Editing a minibinder against an HPt domain protein

A methionine lay at the heart of the helical site on the target, an HPt domain-containing protein from Polynucleobacter cosmopolitanus. The binder was a 79-residue minibinder. All structures and outcomes here were computed, and none was measured in a laboratory.

Target sequence: MQTKKLNLSATKNDDGLWDDDRVMSCCLLISKSSYQKIVVDFFEKNHRVDFLITALEDEKSSAILQECHALKGATSMIGLIGFNVLIESIEQSVNRNDFLNKKEMIENLKNILNRSKARFYKDNQSKE

Starting binder: SESKMEQLKRMLQKGLNPRLVKEIIKKLRSMGKSNAAIIKYLQGQIADPGDREEFKKVAGSLSDKELEKVLDEFIKEVQ

Predicted structure:
Amino acid sequence: MQTKKLNLSATKNDDGLWDDDRVMSCCLLISKSSYQKIVVDFFEKNHRVDFLITALEDEKSSAILQECHALKGATSMIGLIGFNVLIESIEQSVNRNDFLNKKEMIENLKNILNRSKARFYKDNQSKE
Amino acid sequence: SESKMEQLKRMLQKGLNPRLVKEIIKKLRSMGKSNAAIIKYLQGQIADPGDREEFKKVAGSLSDKELEKVLDEFIKEVQ
């Protein structure tokens, strides 16, 4: 359970997937409903992760770095911290021209995205 | 080549989350914030330090009227 001083329920999980402070700041600034729509659109309508995966499979360093850069900007703003950290790790490997673990990179991308998505929908769609 | 106004618009679209940026611009305008204040807030949201510095340089080269036009066009172009 969360042990903050407030009597309100807050997120009780810290799995490193979401930056809760960033999420709260966005919701306070533009509303929860607007923030949620933007995140849903990222998960459901964003093709940039697919472009990154294709570029990784082809070992096209320039394309990989371009997609990572765009994804890092987009995901940092919405608080998708776990995914963003993985993107930075991929950038570092590509800058070293190190593709030994590209299959693992791709699997980790899919895994962190799916876990982040699952937590987002669980936290924001719990109703009967 | 590409104008400074087009460069700034591209940076808003590619270095940030454009849908979130659109909602932020709308909100800050409704609060009466100046174009300069909006640009400074968006600059602070850029994660990459190199991108943040480039954004600052490009935005700093534009007049308030040019900044307003960039923000207006960005909002119109982003779904």
């Amino acid at each position: 359970m969360q042990t903050k001083k407030l009597n309100l329920s807050a997120t009780k999980n810290d799995d490193g997937l979401w930056d809760d402070d960033r999420v709260m700041s966005c919701c306070l600034l533009i509303s929860k409903s607007s923030y949620q729509k933007i995140v849903v659109d990222f998960f459901e309508k964003n093709h940039r992760v697919d472009f990154l995966i294709t570029a990784l499979e082809d070992e096209k360093s320039s394309a990989i770095l371009q997609e990572c850069h765009a994804l890092k900007g987009a995901t940092s703003m919405i608080g998708l911290i776990g995914f963003n950290v993985l993107i930075e790790s991929i950038e570092q490997s590509v800058n070293r021209n190190d593709f030994l673990n590209k299959k693992e990179m791709i699997e980790n991308l899919k895994n962190i995205l799916n876990r982040s998505k699952a937590r987002f929908y669980k936290d924001n769609q719990s109703k009967e | 080549s590409e104008s400074k106004m087009e460069q700034l618009k591209r940076m808003l679209q590619k270095g940030l989350n454009p849908r979130l940026v659109k909602e932020i611009i709308k909100k800050l305008r409704s609060m009466g914030k100046s174009n300069a204040a909006i640009i400074k807030y968006l600059q602070g949201q850029i994660a990459d330090p190199g991108d943040r510095e480039e954004f600052k340089k490009v935005a700093g080269s534009l007049s308030d009227k040019e900044l307003e036009k960039v923000l207006d066009e960005f909002i119109k172009e982003v779904q």

That methionine, the target's Met77, was surrounded by the binder's Leu16, Asn17, Leu20, Val21 and Gln45. Each variant was made from the running best and compared with it.

1. K14R edited the binder's Lys14, in helix 1, which only grazed the target's Ala70. Predicted affinity for the target was maintained. Arginine kept the positive charge and brushed the target's Gln66, His69 and Ala70, apparently too lightly to matter. The edit was not kept.

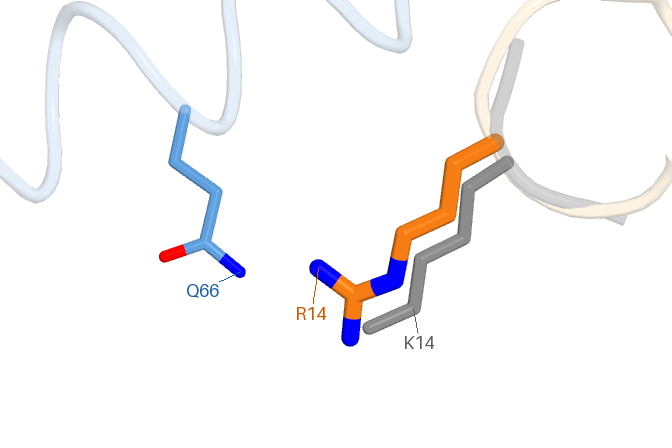
K14R near the target's Gln66, with the old side chain in gray, the new one in orange and target residues in blue. In every panel, a dashed line is a polar contact in that particular model; the text counts only contacts that most of the models share.

2. L20Y replaced the binder's Leu20, in helix 2, which packed against the target's Ile30, Ile38 and Met77. Placed in the running best, it shifted predicted binding very unfavorably and was dropped. The variant had no reliable pose. A rigid ring with a polar hydroxyl probably did not fit the hydrophobic space that leucine filled.

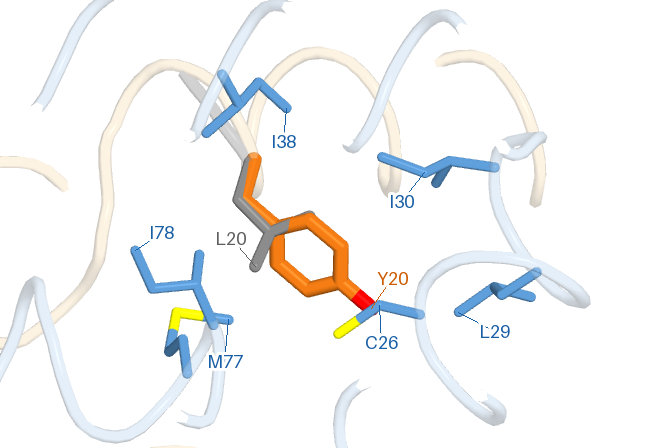
L20Y with the target's Cys26, Leu29, Ile30, Ile38, Met77 and Ile78.

3. E23D shortened the binder's Glu23, in helix 2, which rested on the target's Ile30. Set against the running best, its predicted binding was inferior, so glutamate stayed. Aspartate still touched Ile30, leaving no clear explanation in the contacts. It may have offered less nonpolar surface, and it generally suits helices less well.

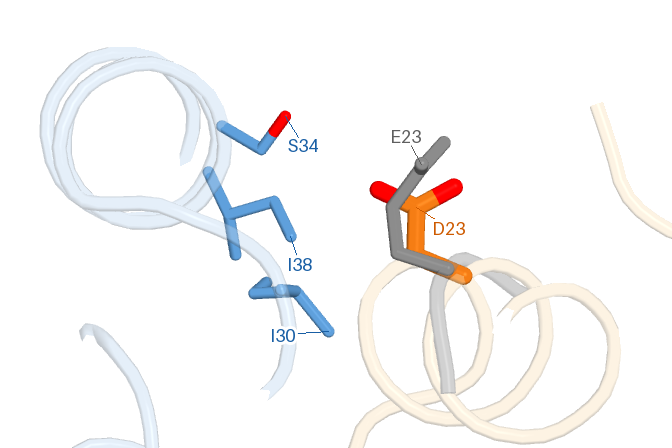
E23D with the target's Ile30, Ser34 and Ile38.

4. L16E/Y41F changed the binder's Leu16, a loop residue lying on the target's Met77, and its Tyr41, in helix 3, lying on the target's Leu29. The pair rendered the binder far less potent in the prediction and was discarded. No dependable pose emerged. A charge against methionine was a plausible cause, but the loss of the tyrosine hydroxyl was never tested separately.

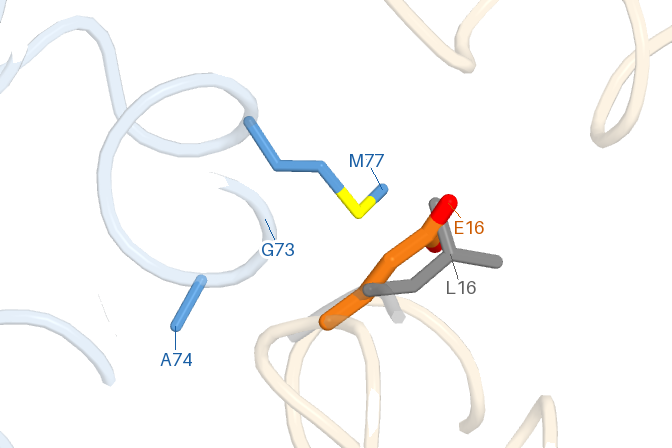
L16E, laid onto the earlier design's pose, with the target's Gly73, Ala74 and Met77.

5. N17I replaced the binder's Asn17, a loop residue that hydrogen-bonded to the backbone of the target's Ala74 and packed on Ala74 and Met77. The result was a worse predicted binder, which was not kept. Isoleucine touched the target's Ile38 and Ala74 but could not form the hydrogen bond. The binder's Arg19 also stopped packing on the target's Asp41, and its Gln45 on Met77, suggesting that asparagine helped position the wider interface.

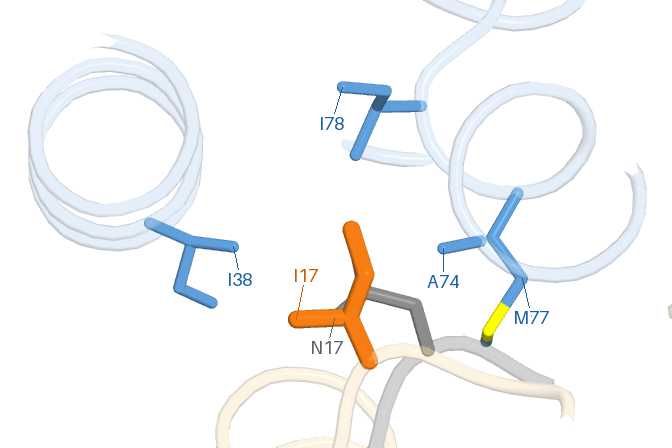
N17I with the target's Ile38, Ala74, Met77 and Ile78.

6. L16M edited the binder's Leu16, the loop contact with the target's Met77. Predicted affinity improved, and this variant became the running best. Methionine packed on the same partner, so the contacts alone did not explain the gain. Its flexible, unbranched side chain may have fitted more closely while remaining nonpolar.

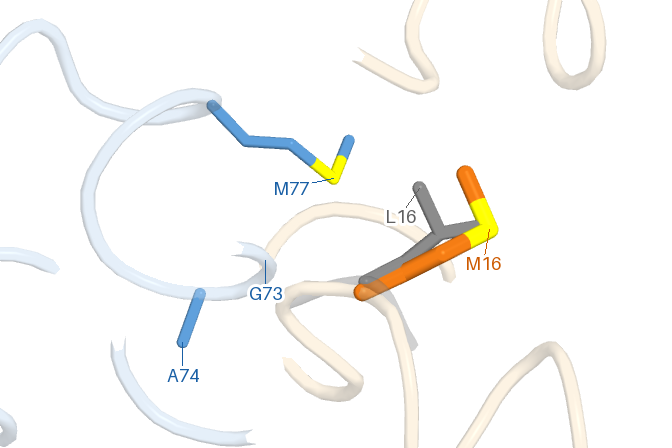
L16M with the target's Gly73, Ala74 and Met77.

7. G15Q/R19L changed the binder's Gly15, a loop residue grazing the target's Gly73, and its Arg19, in helix 2, which packed on and formed a salt bridge with the target's Asp41. Together they shifted predicted binding favorably, and both joined L16M in the running best. Gln15 packed on the target's His69, and Leu19 on its Ile38 and Asp41. The added packing may have outweighed the lost salt bridge, especially as arginine had started out near the like charges of the target's Lys37 and Lys45. Neither edit was tested alone.

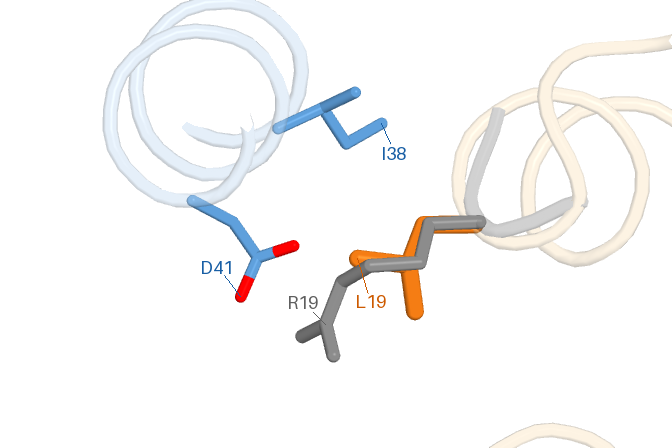
R19L with the target's Ile38 and Asp41.

8. L20W enlarged the binder's Leu20, seated among the target's Ile30, Ile38 and Met77. Against the running best, its computed binding was far inferior, and leucine was retained. Tryptophan kept Ile38 and Met77 but lost Ile30, which the binder's Ile24 now touched. The binder's Val21 came off Met77, and its Glu23 off Ile38. As with tyrosine, the ring seemed too bulky for this space.

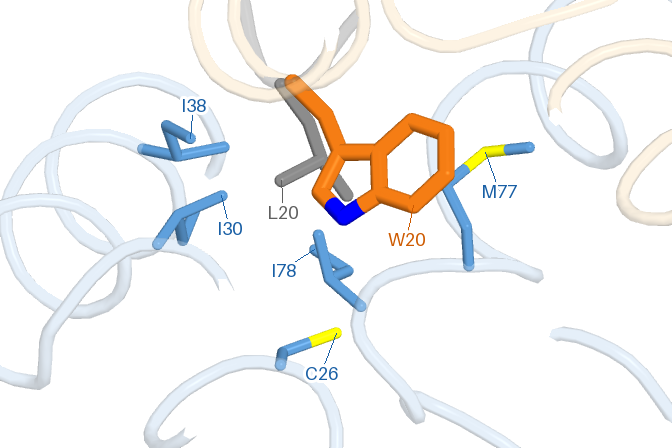
L20W with the target's Cys26, Ile30, Ile38, Met77 and Ile78.

9. M5K put a charge in place of the binder's Met5, in helix 1, which had no lasting contact with the target. The binder was predicted to be about equally potent, and the edit was left out. Lysine made no steady contact either, which probably explained the indifference.

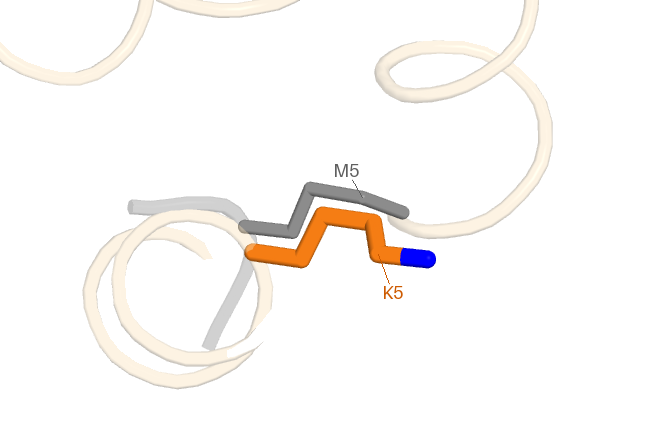
M5K, with no target residue close enough to be drawn.

10. N17M/A47G changed the binder's Asn17, hydrogen-bonded to the target's Ala74, and its Ala47, a loop residue brushing the target's Ser76. This gave a much worse predicted binder, and neither edit was kept. Met17 packed on the target's Ile38, Phe42, Ala74 and Ile78, but the hydrogen bond was gone, and the binder's Leu19 left the target's Asp41. Gly47 still brushed Ser76. Hydrophobic packing again seemed a poor substitute for the bond, although glycine may also have loosened its loop.

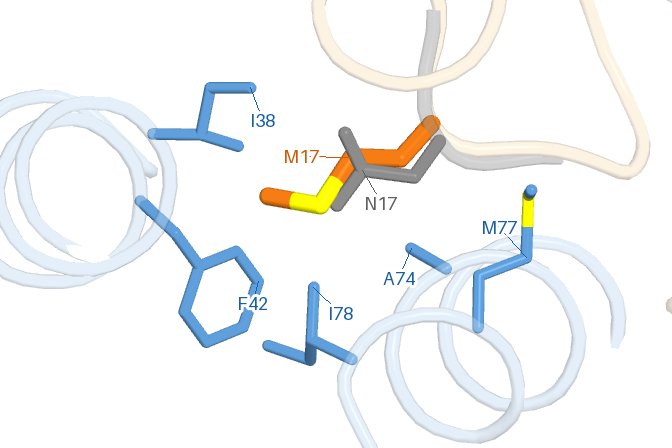
N17M with the target's Ile38, Phe42, Ala74, Met77 and Ile78.

11. N17I/D48Q replaced the binder's Asn17, with its bond to the target's Ala74, and its loop residue Asp48. That aspartate had paired with the target's Lys72 in the starting design but had no steady contact in the running best. Predicted affinity worsened greatly, and the pair was dropped. The variant found no convincing pose. Losing the hydrogen bond probably contributed, but the steeper fall than with N17I alone could have reflected D48Q or the changed background.

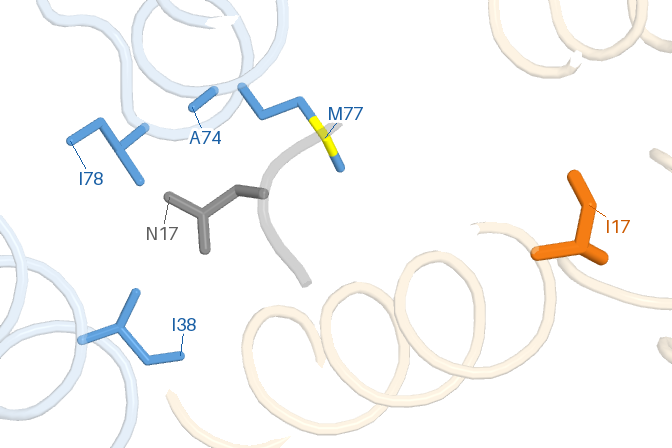
N17I, laid onto the earlier design's pose, with the target's Ile38, Ala74, Met77 and Ile78.

12. Q15F/I75V changed the binder's Gln15, which lay against the target's His69, and its Ile75, in helix 5, which made no steady target contact. The pair shifted predicted binding unfavorably and was not adopted. Phe15 still packed on His69 and Val75 stayed clear, so the contacts offered no explanation. The ring may have suited this polar spot less well, or valine may have weakened the binder's own packing.

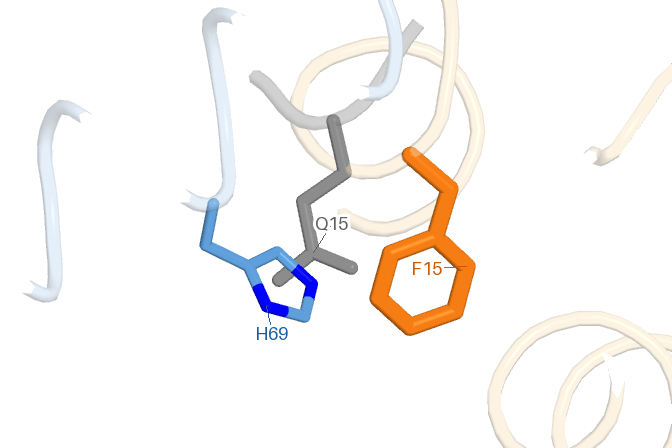
Q15F with the target's His69.

13. K14N/K40A removed the charges of the binder's Lys14, which grazed the target's Ala70, and its Lys40, in helix 3, which had no persistent target contact. Computed binding was indistinguishable from that of the running best, which stayed in place. Asn14 lightly touched the target's Arg48 and Ala70, while Ala40 engaged nothing steadily. Neither charge appeared important.

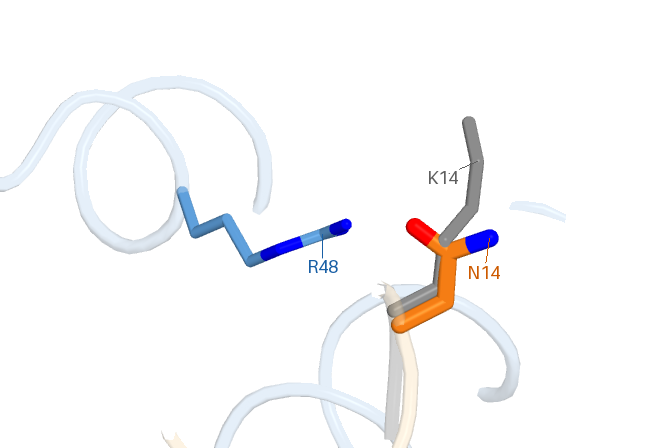
K14N, from the K14N/K40A variant, with the target's Arg48.

14. K14N alone replaced the binder's Lys14, at the fringe of the site by the target's Ala70. It left the binder about equally potent in the prediction and was not carried forward. Asparagine again only skimmed the target's Arg48 and Ala70. With lysine, arginine and asparagine faring alike, the position seemed too peripheral to discriminate.

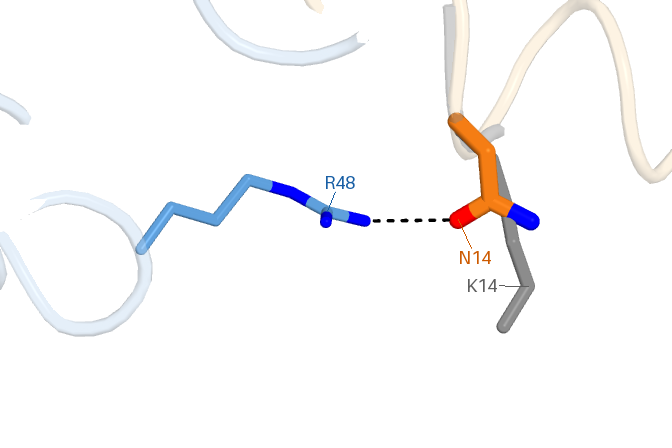
K14N with the target's Arg48.

15. K14N/K69E paired the same edit beside the target's Ala70 with a charge reversal at the binder's Lys69, in helix 5, which lacked a stable target contact. There was no real change in predicted binding, and neither edit was kept. Asn14 made the same glancing contacts, and Glu69 probably lay too far from the target for its charge to count.

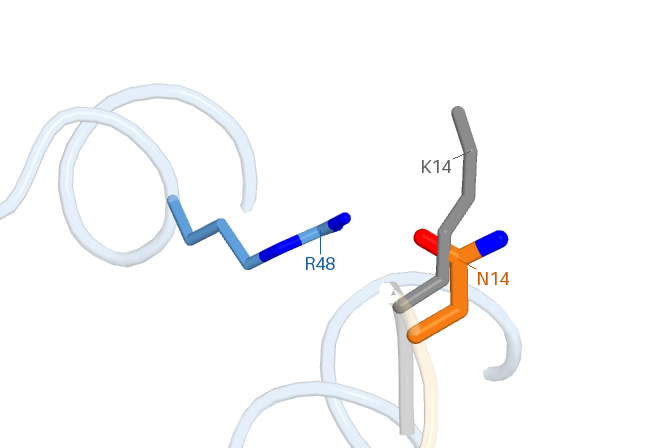
K14N, from the K14N/K69E variant, with the target's Arg48.

16. I39A trimmed the binder's Ile39, in helix 3, which did not steadily touch the target. Predicted affinity was maintained, and the running best stood. Alanine also stayed out of the interface, suggesting that bulk here mattered little to the modelled complex.

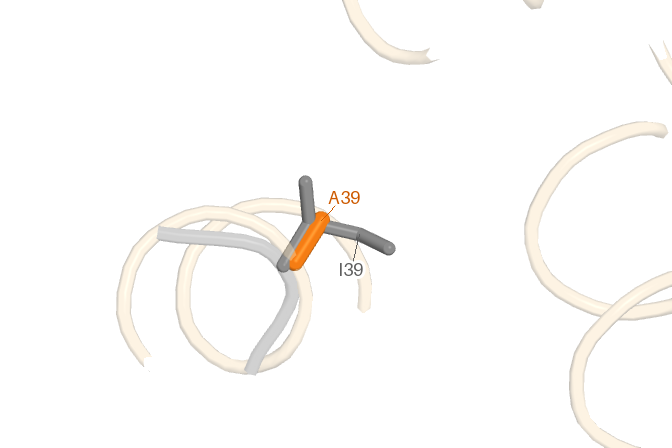
I39A, with no target residue near enough to be drawn.

The best design overall was variant 7, carrying G15Q/L16M/R19L. It was predicted to bind far better than the starting design, and its interface was modelled with confidence.

Final binder: SESKMEQLKRMLQKQMNPLLVKEIIKKLRSMGKSNAAIIKYLQGQIADPGDREEFKKVAGSLSDKELEKVLDEFIKEVQ

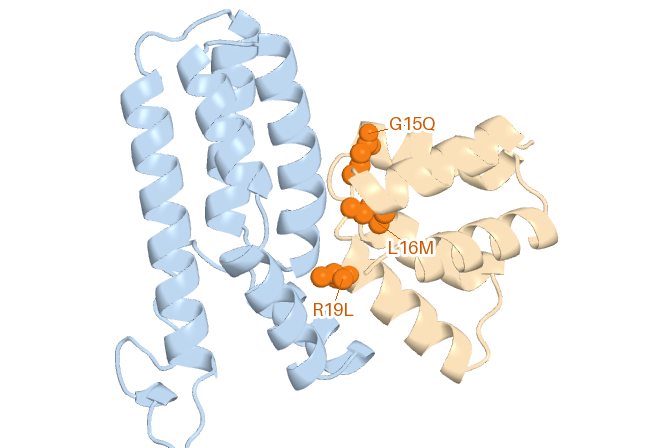
The whole final complex, with the target in pale blue, the binder in pale orange and the side chains that differ from the start as orange spheres.

The predictions favored a closely fitted nonpolar cover over the target's Met77, Ile30 and Ile38, anchored by a backbone hydrogen bond. On the binder, that meant flexible methionine at position 16, a small polar asparagine at 17 to bond with the target's Ala74, and leucine at 20. Glutamate was preferred to aspartate at 23, and Gln15 and Leu19 were favored as a pair.

The binder's Val21 and Gln45 completed the cover on Met77, while its Ile24, Lys27 and Tyr41 lay on the target's Leu29. Its Gln45 and Asp51 hydrogen-bonded to the target's Arg22 and His69, respectively. None of these supporting residues was edited alone.

The predictions argued against aromatic rings at binder position 20 and hydrophobic replacements at 17. Less certainly, because the evidence came from paired edits, they disfavored a negative charge at 16 and phenylalanine at 15. The edits tried at binder positions 5, 14, 39, 40 and 69 made little predicted difference.